Changing a minibinder against a Rhodocyclales four helix bundle protein

The target is a four helix bundle protein from Rhodocyclales.

Target sequence: MRKKSSRSPRLVAKLLPPMQHCRLVIGPRIHLDLLLAGSFDFAYVCSVAGLLNVAGSAAYHKGHREVQAEIHKGQYVVLRLIENARGPDETEALVIRDALNVADRWLVAQDTLILAKAINSCERESAYLKQVLSPRLSNS

Starting binder sequence: MDDEDKKDFFNLHKILMAMILIYSIAKKLGDDELAKEFIRRLRDAKDEEELIKVLKEFGKKIIKIEQ

The predicted pose of the binder on its target:
């Protein structure tokens, strides 16, 4: 309750409400099902990719190579969906679903601080890539 | 070493993030062929240096389009 300013970013991750946890874990599963049942929707692909990226990054930094490898199987399939701008077939959906299951079970077992760190790491990497995309005059 | 091992060390989620960024921008511009071209090149990137090169080239193209 005190130290509000120093705890806000990390406490938000540590104190994630059940609805936000549900959106991070359950949402991508629903979006995968929608992709399988329908046409390609980039927002749904991003939702699935987002969870896999956060979990994969966390597993990598924690040295959990077996978890990372299982998540990578799903990430490769998602990469191909984006490349071809298409939804998954049933076999591809099973691979992605298995990766989401691994990510979900592993993340639930982790300290919420680890989740917050993984999200922040992914945001920093995204910001860096955005800077590369926009060639700031500082590089020339 | 094989290409799959290289991508594991290269960090697959960084490639995926770059693809998401390119796809998002190209869709806002309404240019699906631009997205396909650069996403394929990201797929083929073998290390971070190649990934950065692809992103810089994409950035130059979108700046010219917006001008």
């Amino acid at each position: 309750m005190r130290k509000k300013s120093s705890r806000s970013p990390r406490l938000v991750a540590k104190l994630l409400p059940p609805m936000q946890h549900c959106r991070l874990v359950i949402g991508p599963r629903i979006h995968l099902d929608l992709l399988l049942a329908g046409s390609f929707d980039f927002a749904y692909v991003c939702s699935v990719a987002g969870l896999l990226n956060v979990a994969g990054s966390a597993a990598y930094h924690k040295g959990h190579r077996e978890v990372q490898a299982e998540i990578h199987k799903g990430q490769y399939v998602v990469l191909r969906l984006i490349e071809n701008a298409r939804g998954p077939d049933e076999t591809e959906a099973l691979v992605i679903r298995d990766a989401l299951n691994v990510a979900d079970r592993w993340l639930v077992a982790q300290d919420t601080l680890i989740l917050a760190k993984a999200i922040n790491s992914c945001e920093r990497e995204s910001a860096y890539l955005k800077q590369v995309l926009s060639p700031r005059l500082s590089n020339s | 070493m094989d290409d799959e091992d290289k991508k594991d060390f290269f960090n697959l989620h960084k490639i995926l993030m770059a693809m998401i960024l390119i796809y998002s921008i190209a869709k806002k511009l309404g240019d699906d062929e631009l997205a396909k071209e650069f996403i394929r090149r990201l797929r083929d990137a073998k290390d971070e240096e190649e990934l950065i090169k692809v992103l810089k080239e994409f950035g130059k193209k979108i700046i010219k389009i917006e001008q």

Nothing here is measured in a lab: structures and effects alike are computed predictions.

Q: What does D3E do in the binder's first helix?

A: Predicted binding is essentially unchanged. Neither aspartate nor the longer glutamate keeps in touch with the target. The starting binder remains the working design, the one each round builds on and is compared with.

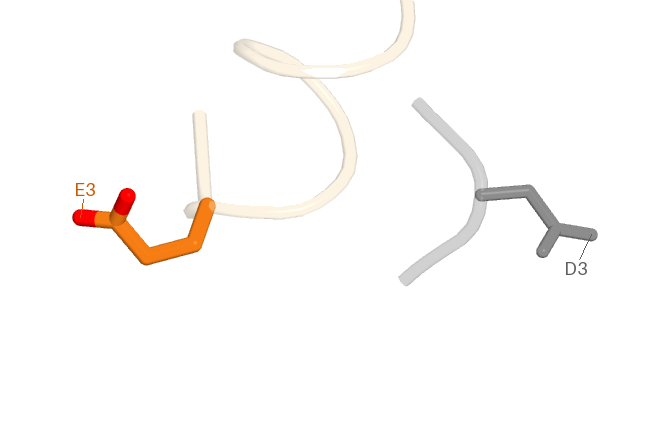
D3E, with the old binder overlaid on the new pose and no target residue near; close-ups show old side chains gray, new ones orange and target residues blue. Each close-up shows one of several predicted models, with close polar atoms joined by dashes; the text goes by what most predictions agree on, which may be fewer bonds.

Q: How do M19F, Y23I and I25V fare in helix 2?

A: The calculation disfavors them. Binder Met19 rests on target Leu79, while Phe19 also reaches Ile82 and Glu83. Binder Ile23 keeps the tyrosine's contact with target Phe42 but trades Phe40 for Ile82, and position 25 only grazes target Leu133 either way. No single change can be blamed.

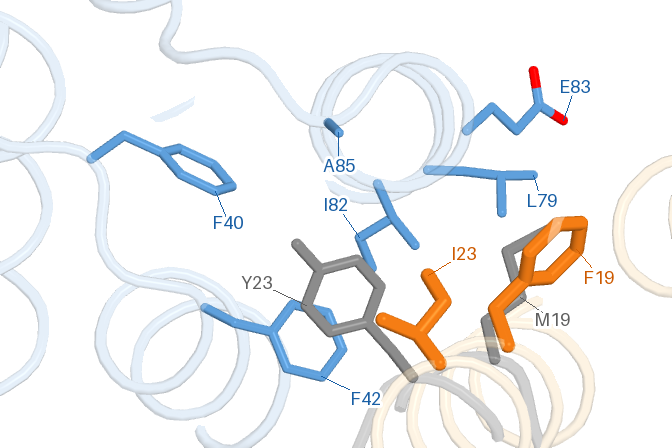
Y23I and M19F beside target Phe40, Phe42, Leu79, Ile82 and Glu83.

Q: What about E4Y, K14W, L21W and L55I?

A: Predicted binding is greatly reduced, and the variant cannot be placed reliably. Binder Leu21 and Leu55 normally share target Leu129 and Leu133, with Lys14 at the fringe and Glu4 out of contact. Two bulky tryptophans may crowd this patch.

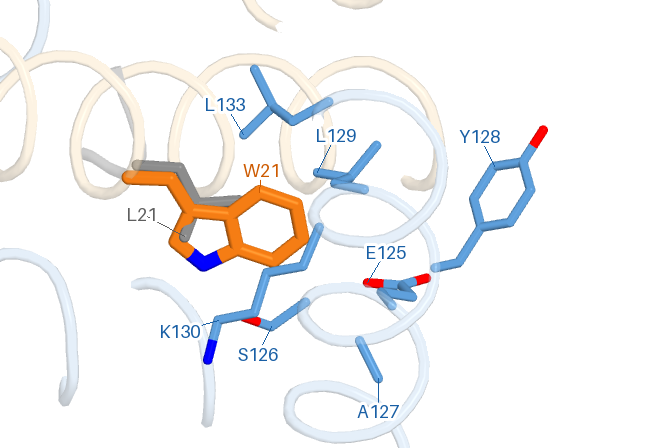
L21W overlaid on the earlier pose, near target Leu129, Lys130 and Leu133.

Q: What follows from H13Y, L16Y and M17T, all in helix 2?

A: The predicted effect is strongly negative, leaving no dependable pose. In the working design, Leu16 nestles among target Ala49, Gln75, Val78 and Leu79, His13 meets target Ser57, and Met17 lies on target Cys122 and Glu125. Tyrosine may be too large for the leucine's site, though the other changes could contribute.

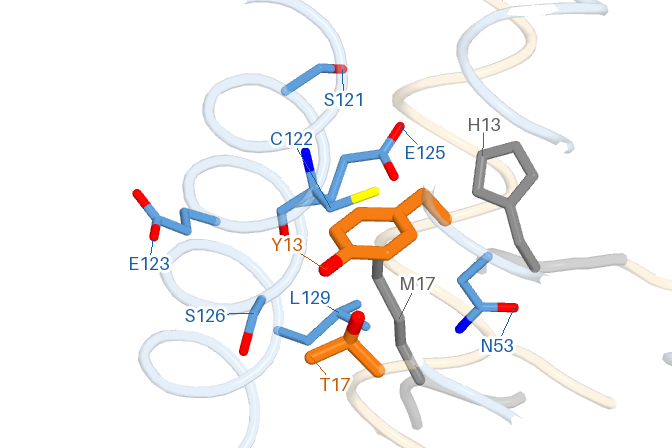
H13Y and M17T overlaid on the earlier pose, near target Asn53, Cys122 and Glu125.

Q: How does a round of L12N, L21W and F58S turn out?

A: It is inferior by the score. Binder Trp21 hydrogen-bonds to target Ser126 but gives up the leucine's contact with Leu133. Binder Leu12 sits against target His72, Gln75 and Tyr76, and binder Phe58 against Leu133, whereas their polar replacements only skim the surface. Lost nonpolar packing may outweigh the new bonds and the contacts gained nearby.

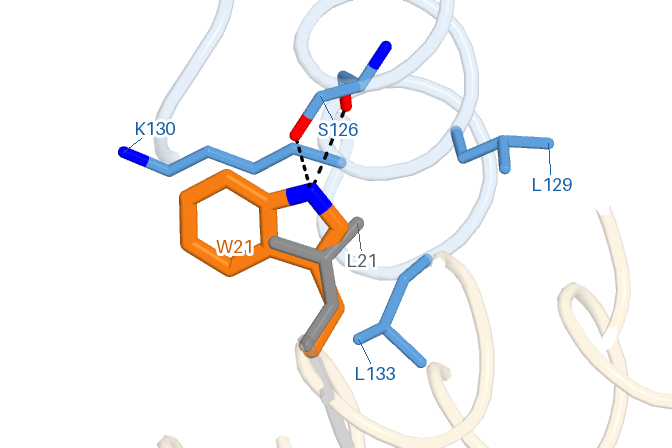
L21W with target Ser126, Leu129, Lys130 and Leu133.

Q: What happens with M19G, L21Q and I39M?

A: They are predicted to destabilize the complex, and the pose becomes uncertain. Glycine removes the side chain covering target Leu79, glutamine brings polarity to a position facing target Leu129 and Leu133, and methionine replaces the helix 3 isoleucine on target Glu83. Any of these could matter.

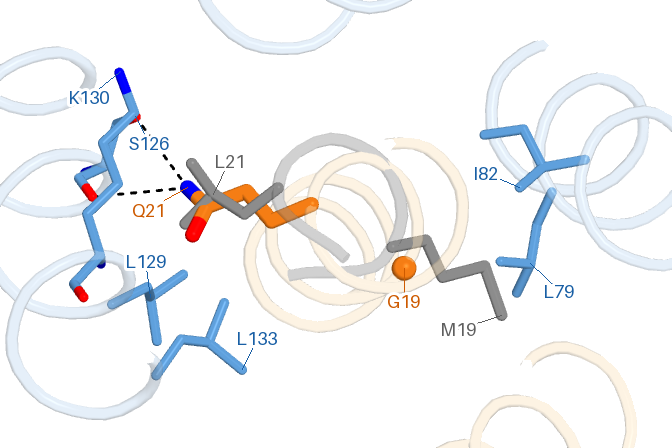
L21Q and M19G with target Leu79, Ile82, Leu129 and Leu133.

Q: And M19I alone?

A: It is disfavored by the calculation, which finds no trustworthy placement. Isoleucine is still hydrophobic, so shape probably matters: unbranched, flexible methionine may settle against target Leu79 in a way that a branched side chain cannot.

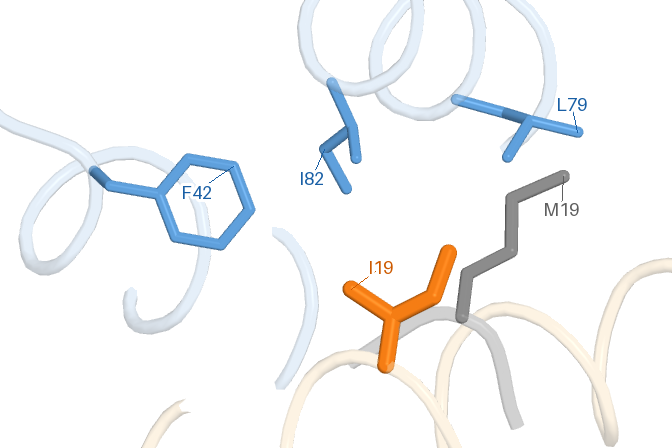
M19I beside target Phe42, Leu79 and Ile82.

Q: What is the effect of M17L, R40Y, L55N and K56R?

A: The variant is far inferior by the score, and its position is unresolved. One plausible cost is polar asparagine replacing binder Leu55, which covers target Leu129, Val132 and Leu133. However, binder Met17 and Lys56 also touch the target, and Arg40 brushes it, so the cause stays open.

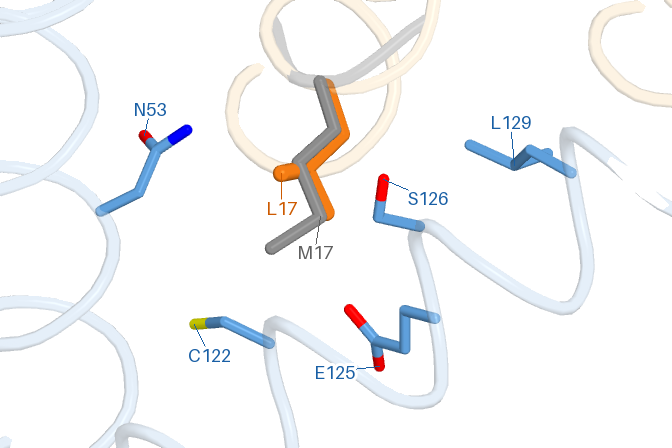
M17L near target Cys122, Glu125, Ser126 and Leu129.

Q: Where do K14F, E48D, K56L and I63L lead?

A: Predicted binding is sharply reduced, with no reliable pose. The original residues line the rim: binder Lys56 lies on target Val132 and binder Ile63 on target Pro135, while the other two make glancing contacts. These modest contacts do not explain so large a drop.

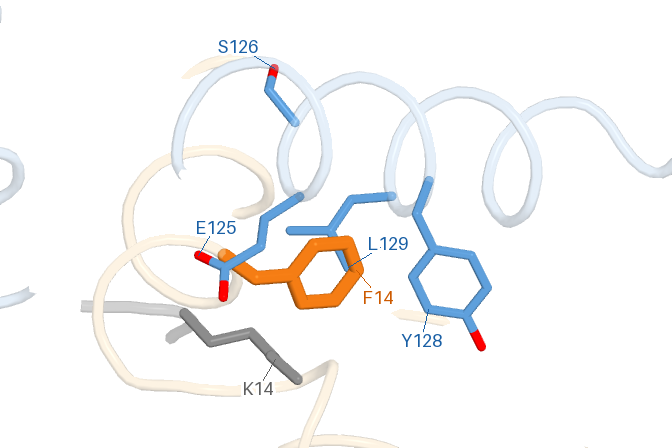
K14F overlaid on the earlier pose, near target Glu125, Tyr128 and Leu129.

Q: How do F9H, F10P and Y23K fare?

A: The calculation favors them, and all three enter the working design. In the binder loop before helix 2, neither phenylalanine holds a contact, but Pro10 now rests on target Tyr60 and His9 grazes target His72. Binder Lys23 keeps target Phe42 while losing Phe40, and binder Leu16 gains target Asn53. Proline may stiffen the loop usefully, but its share is not isolated.

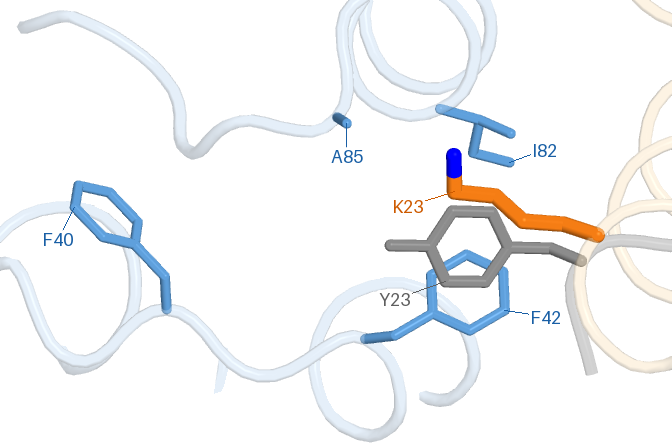
Y23K with target Phe40, Phe42, Ile82 and Ala85.

Q: What does F58H do in helix 4?

A: The predicted effect is negative. Both rings touch target Leu133, and binder Ile22 now joins in, but binder Pro10 loses target Tyr60. The more polar histidine may be a poorer neighbor for leucine.

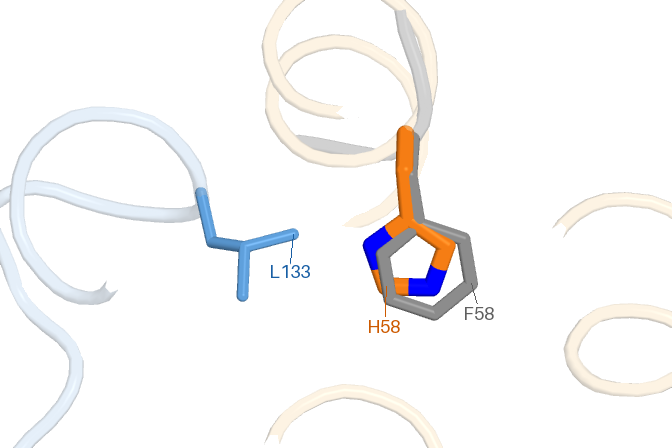
F58H beside target Leu133.

Q: What comes of P10D, L12K and R43K?

A: They are strongly disfavored by the calculation, and no pose is convincing. Charged side chains replace binder Pro10 on target Tyr60 and binder Leu12 on target His72, Gln75 and Tyr76. Burying those charges could be costly, and lysine may not reproduce the salt bridge from binder Arg43 to target Glu83.

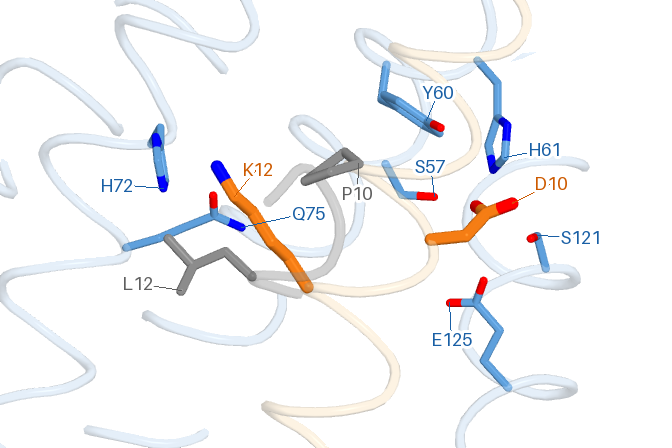
L12K and P10D overlaid on the earlier pose, near target Tyr60, His72 and Gln75.

Q: What about D8T, in the binder's loop?

A: Predicted binding is improved, and the change is carried forward. Asp8 has no lasting contact, while Thr8 lightly touches target His72. Shedding a charge or adding a methyl group may help, but so faint a contact is an incomplete explanation.

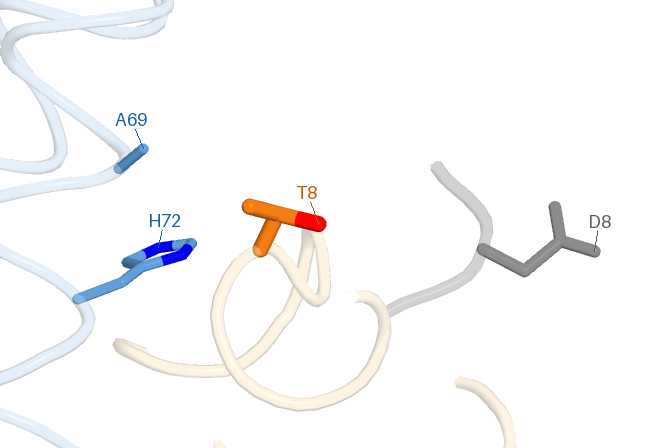
D8T, with the old binder overlaid on the new pose, near target Ala69 and His72.

Q: How does L55F turn out in helix 4?

A: It is predicted to destabilize the complex greatly. Phenylalanine meets target Leu129, Val132 and Leu133 just as leucine does, but binder Leu21 loses Leu133 and binder Met17 gains target Ser126. The larger ring may wedge the neighboring helix out of place.

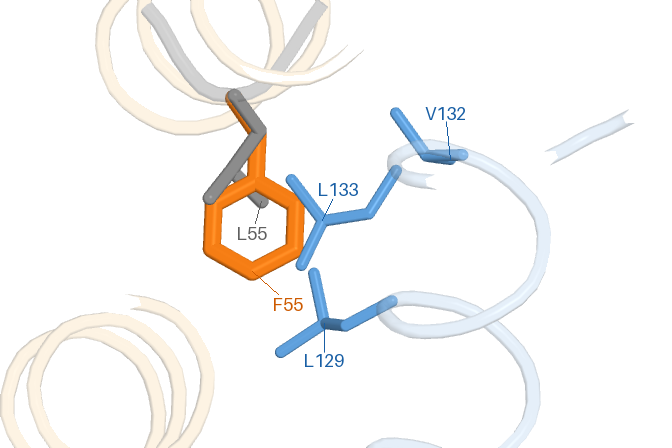
L55F against target Leu129, Val132 and Leu133.

Q: What happens with M19D?

A: The predicted effect is strongly negative, and the binder's placement becomes doubtful. In the working design, Met19 lies on target Leu79 and Ile82. A short, charged aspartate would probably lose surrounding water there without finding a polar partner.

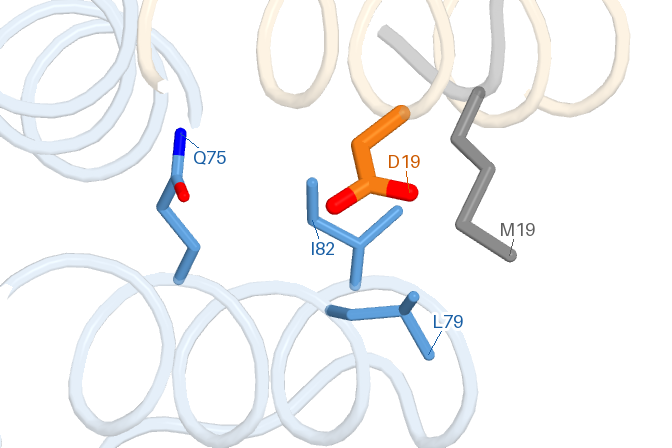
M19D overlaid on the earlier pose, near target Gln75, Leu79 and Ile82.

Q: What do K23T, K36R, G59R and K60E do together?

A: The variant is superior by the score and becomes the working design. Where binder Gly59 scarcely reaches target Leu133, Arg59 stretches along Leu133, Ser134 and Pro135. Binder Arg36, unlike the lysine, hydrogen-bonds to the backbone of target Glu83. On the binder, Thr23 stays on target Phe42, Ile22 gains target Leu133, and position 60 remains out of contact. The long arginines plausibly widen the interface, though neither is tested alone.

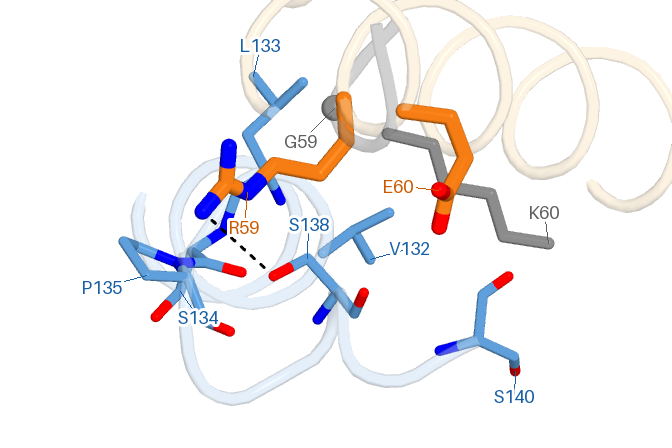
G59R and K60E near target Val132, Leu133, Ser134 and Pro135.

Q: What does H13L do in helix 2?

A: Predicted binding is about the same, so His13 stays. Leucine keeps target Asn53 and adds Ser57, but cannot form the histidine's hydrogen bond to target Glu125. Binder His9 gains target Gln68, while binder Leu16 loses Asn53 and binder Glu48 nears the like-charged Glu125. Gains and losses may cancel.

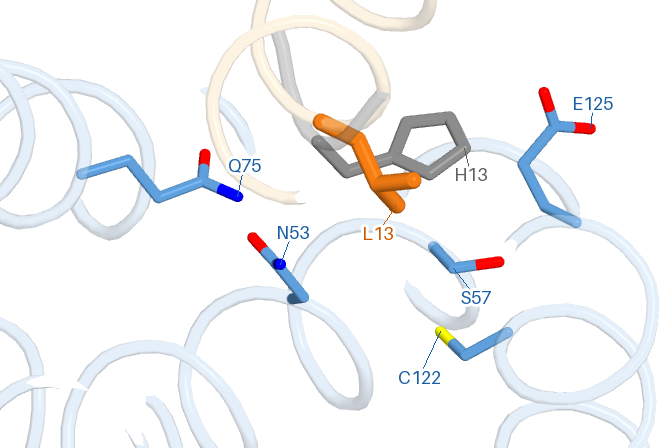
H13L with target Asn53, Ser57 and Glu125.

The best design overall carries D8T, F9H, F10P, Y23T, K36R, G59R and K60E. It is far superior to the start by the score, and its interface is predicted with confidence.

Final binder sequence: MDDEDKKTHPNLHKILMAMILITSIAKKLGDDELAREFIRRLRDAKDEEELIKVLKEFREKIIKIEQ

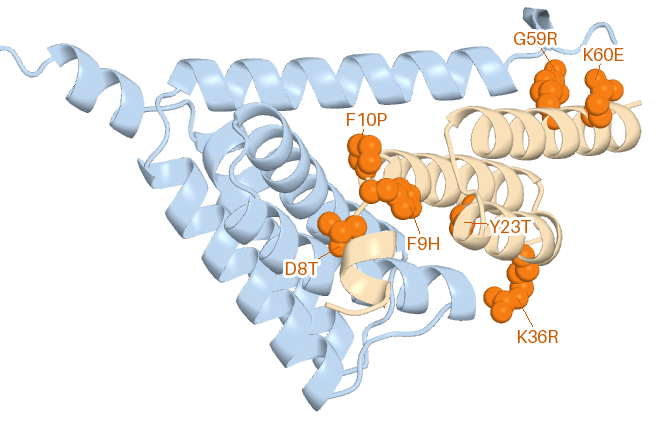
The final complex, with the target pale blue, the binder pale orange and side chains that differ from the start as orange spheres.

Against this target, the predictions favor a nonpolar core of closely fitted side chains. Binder Leu12, Leu16 and Met19 cover the target helix from His72 to Leu79, and binder Ile20 meets target Phe42 and Cys46. Binder Met17, Leu21, Ile52 and Leu55 cover the target stretch from Cys122 to Leu133. Single changes support methionine over isoleucine or aspartate at binder position 19, leucine over phenylalanine at 55, and phenylalanine over histidine at 58.

Around that core, the predictions favor binder Thr8 by target His72 and accept histidine or leucine at 13. As parts of combined changes, they also favor binder Pro10 on target Tyr60, binder Arg59 along target Leu133 to Pro135, and binder Arg36 joining Arg43 at target Glu83. Binder position 23 need not be aromatic to touch target Phe42. The predicted gains come from the edges, while rounds that put charge, polarity or large rings into the core are consistently disfavored.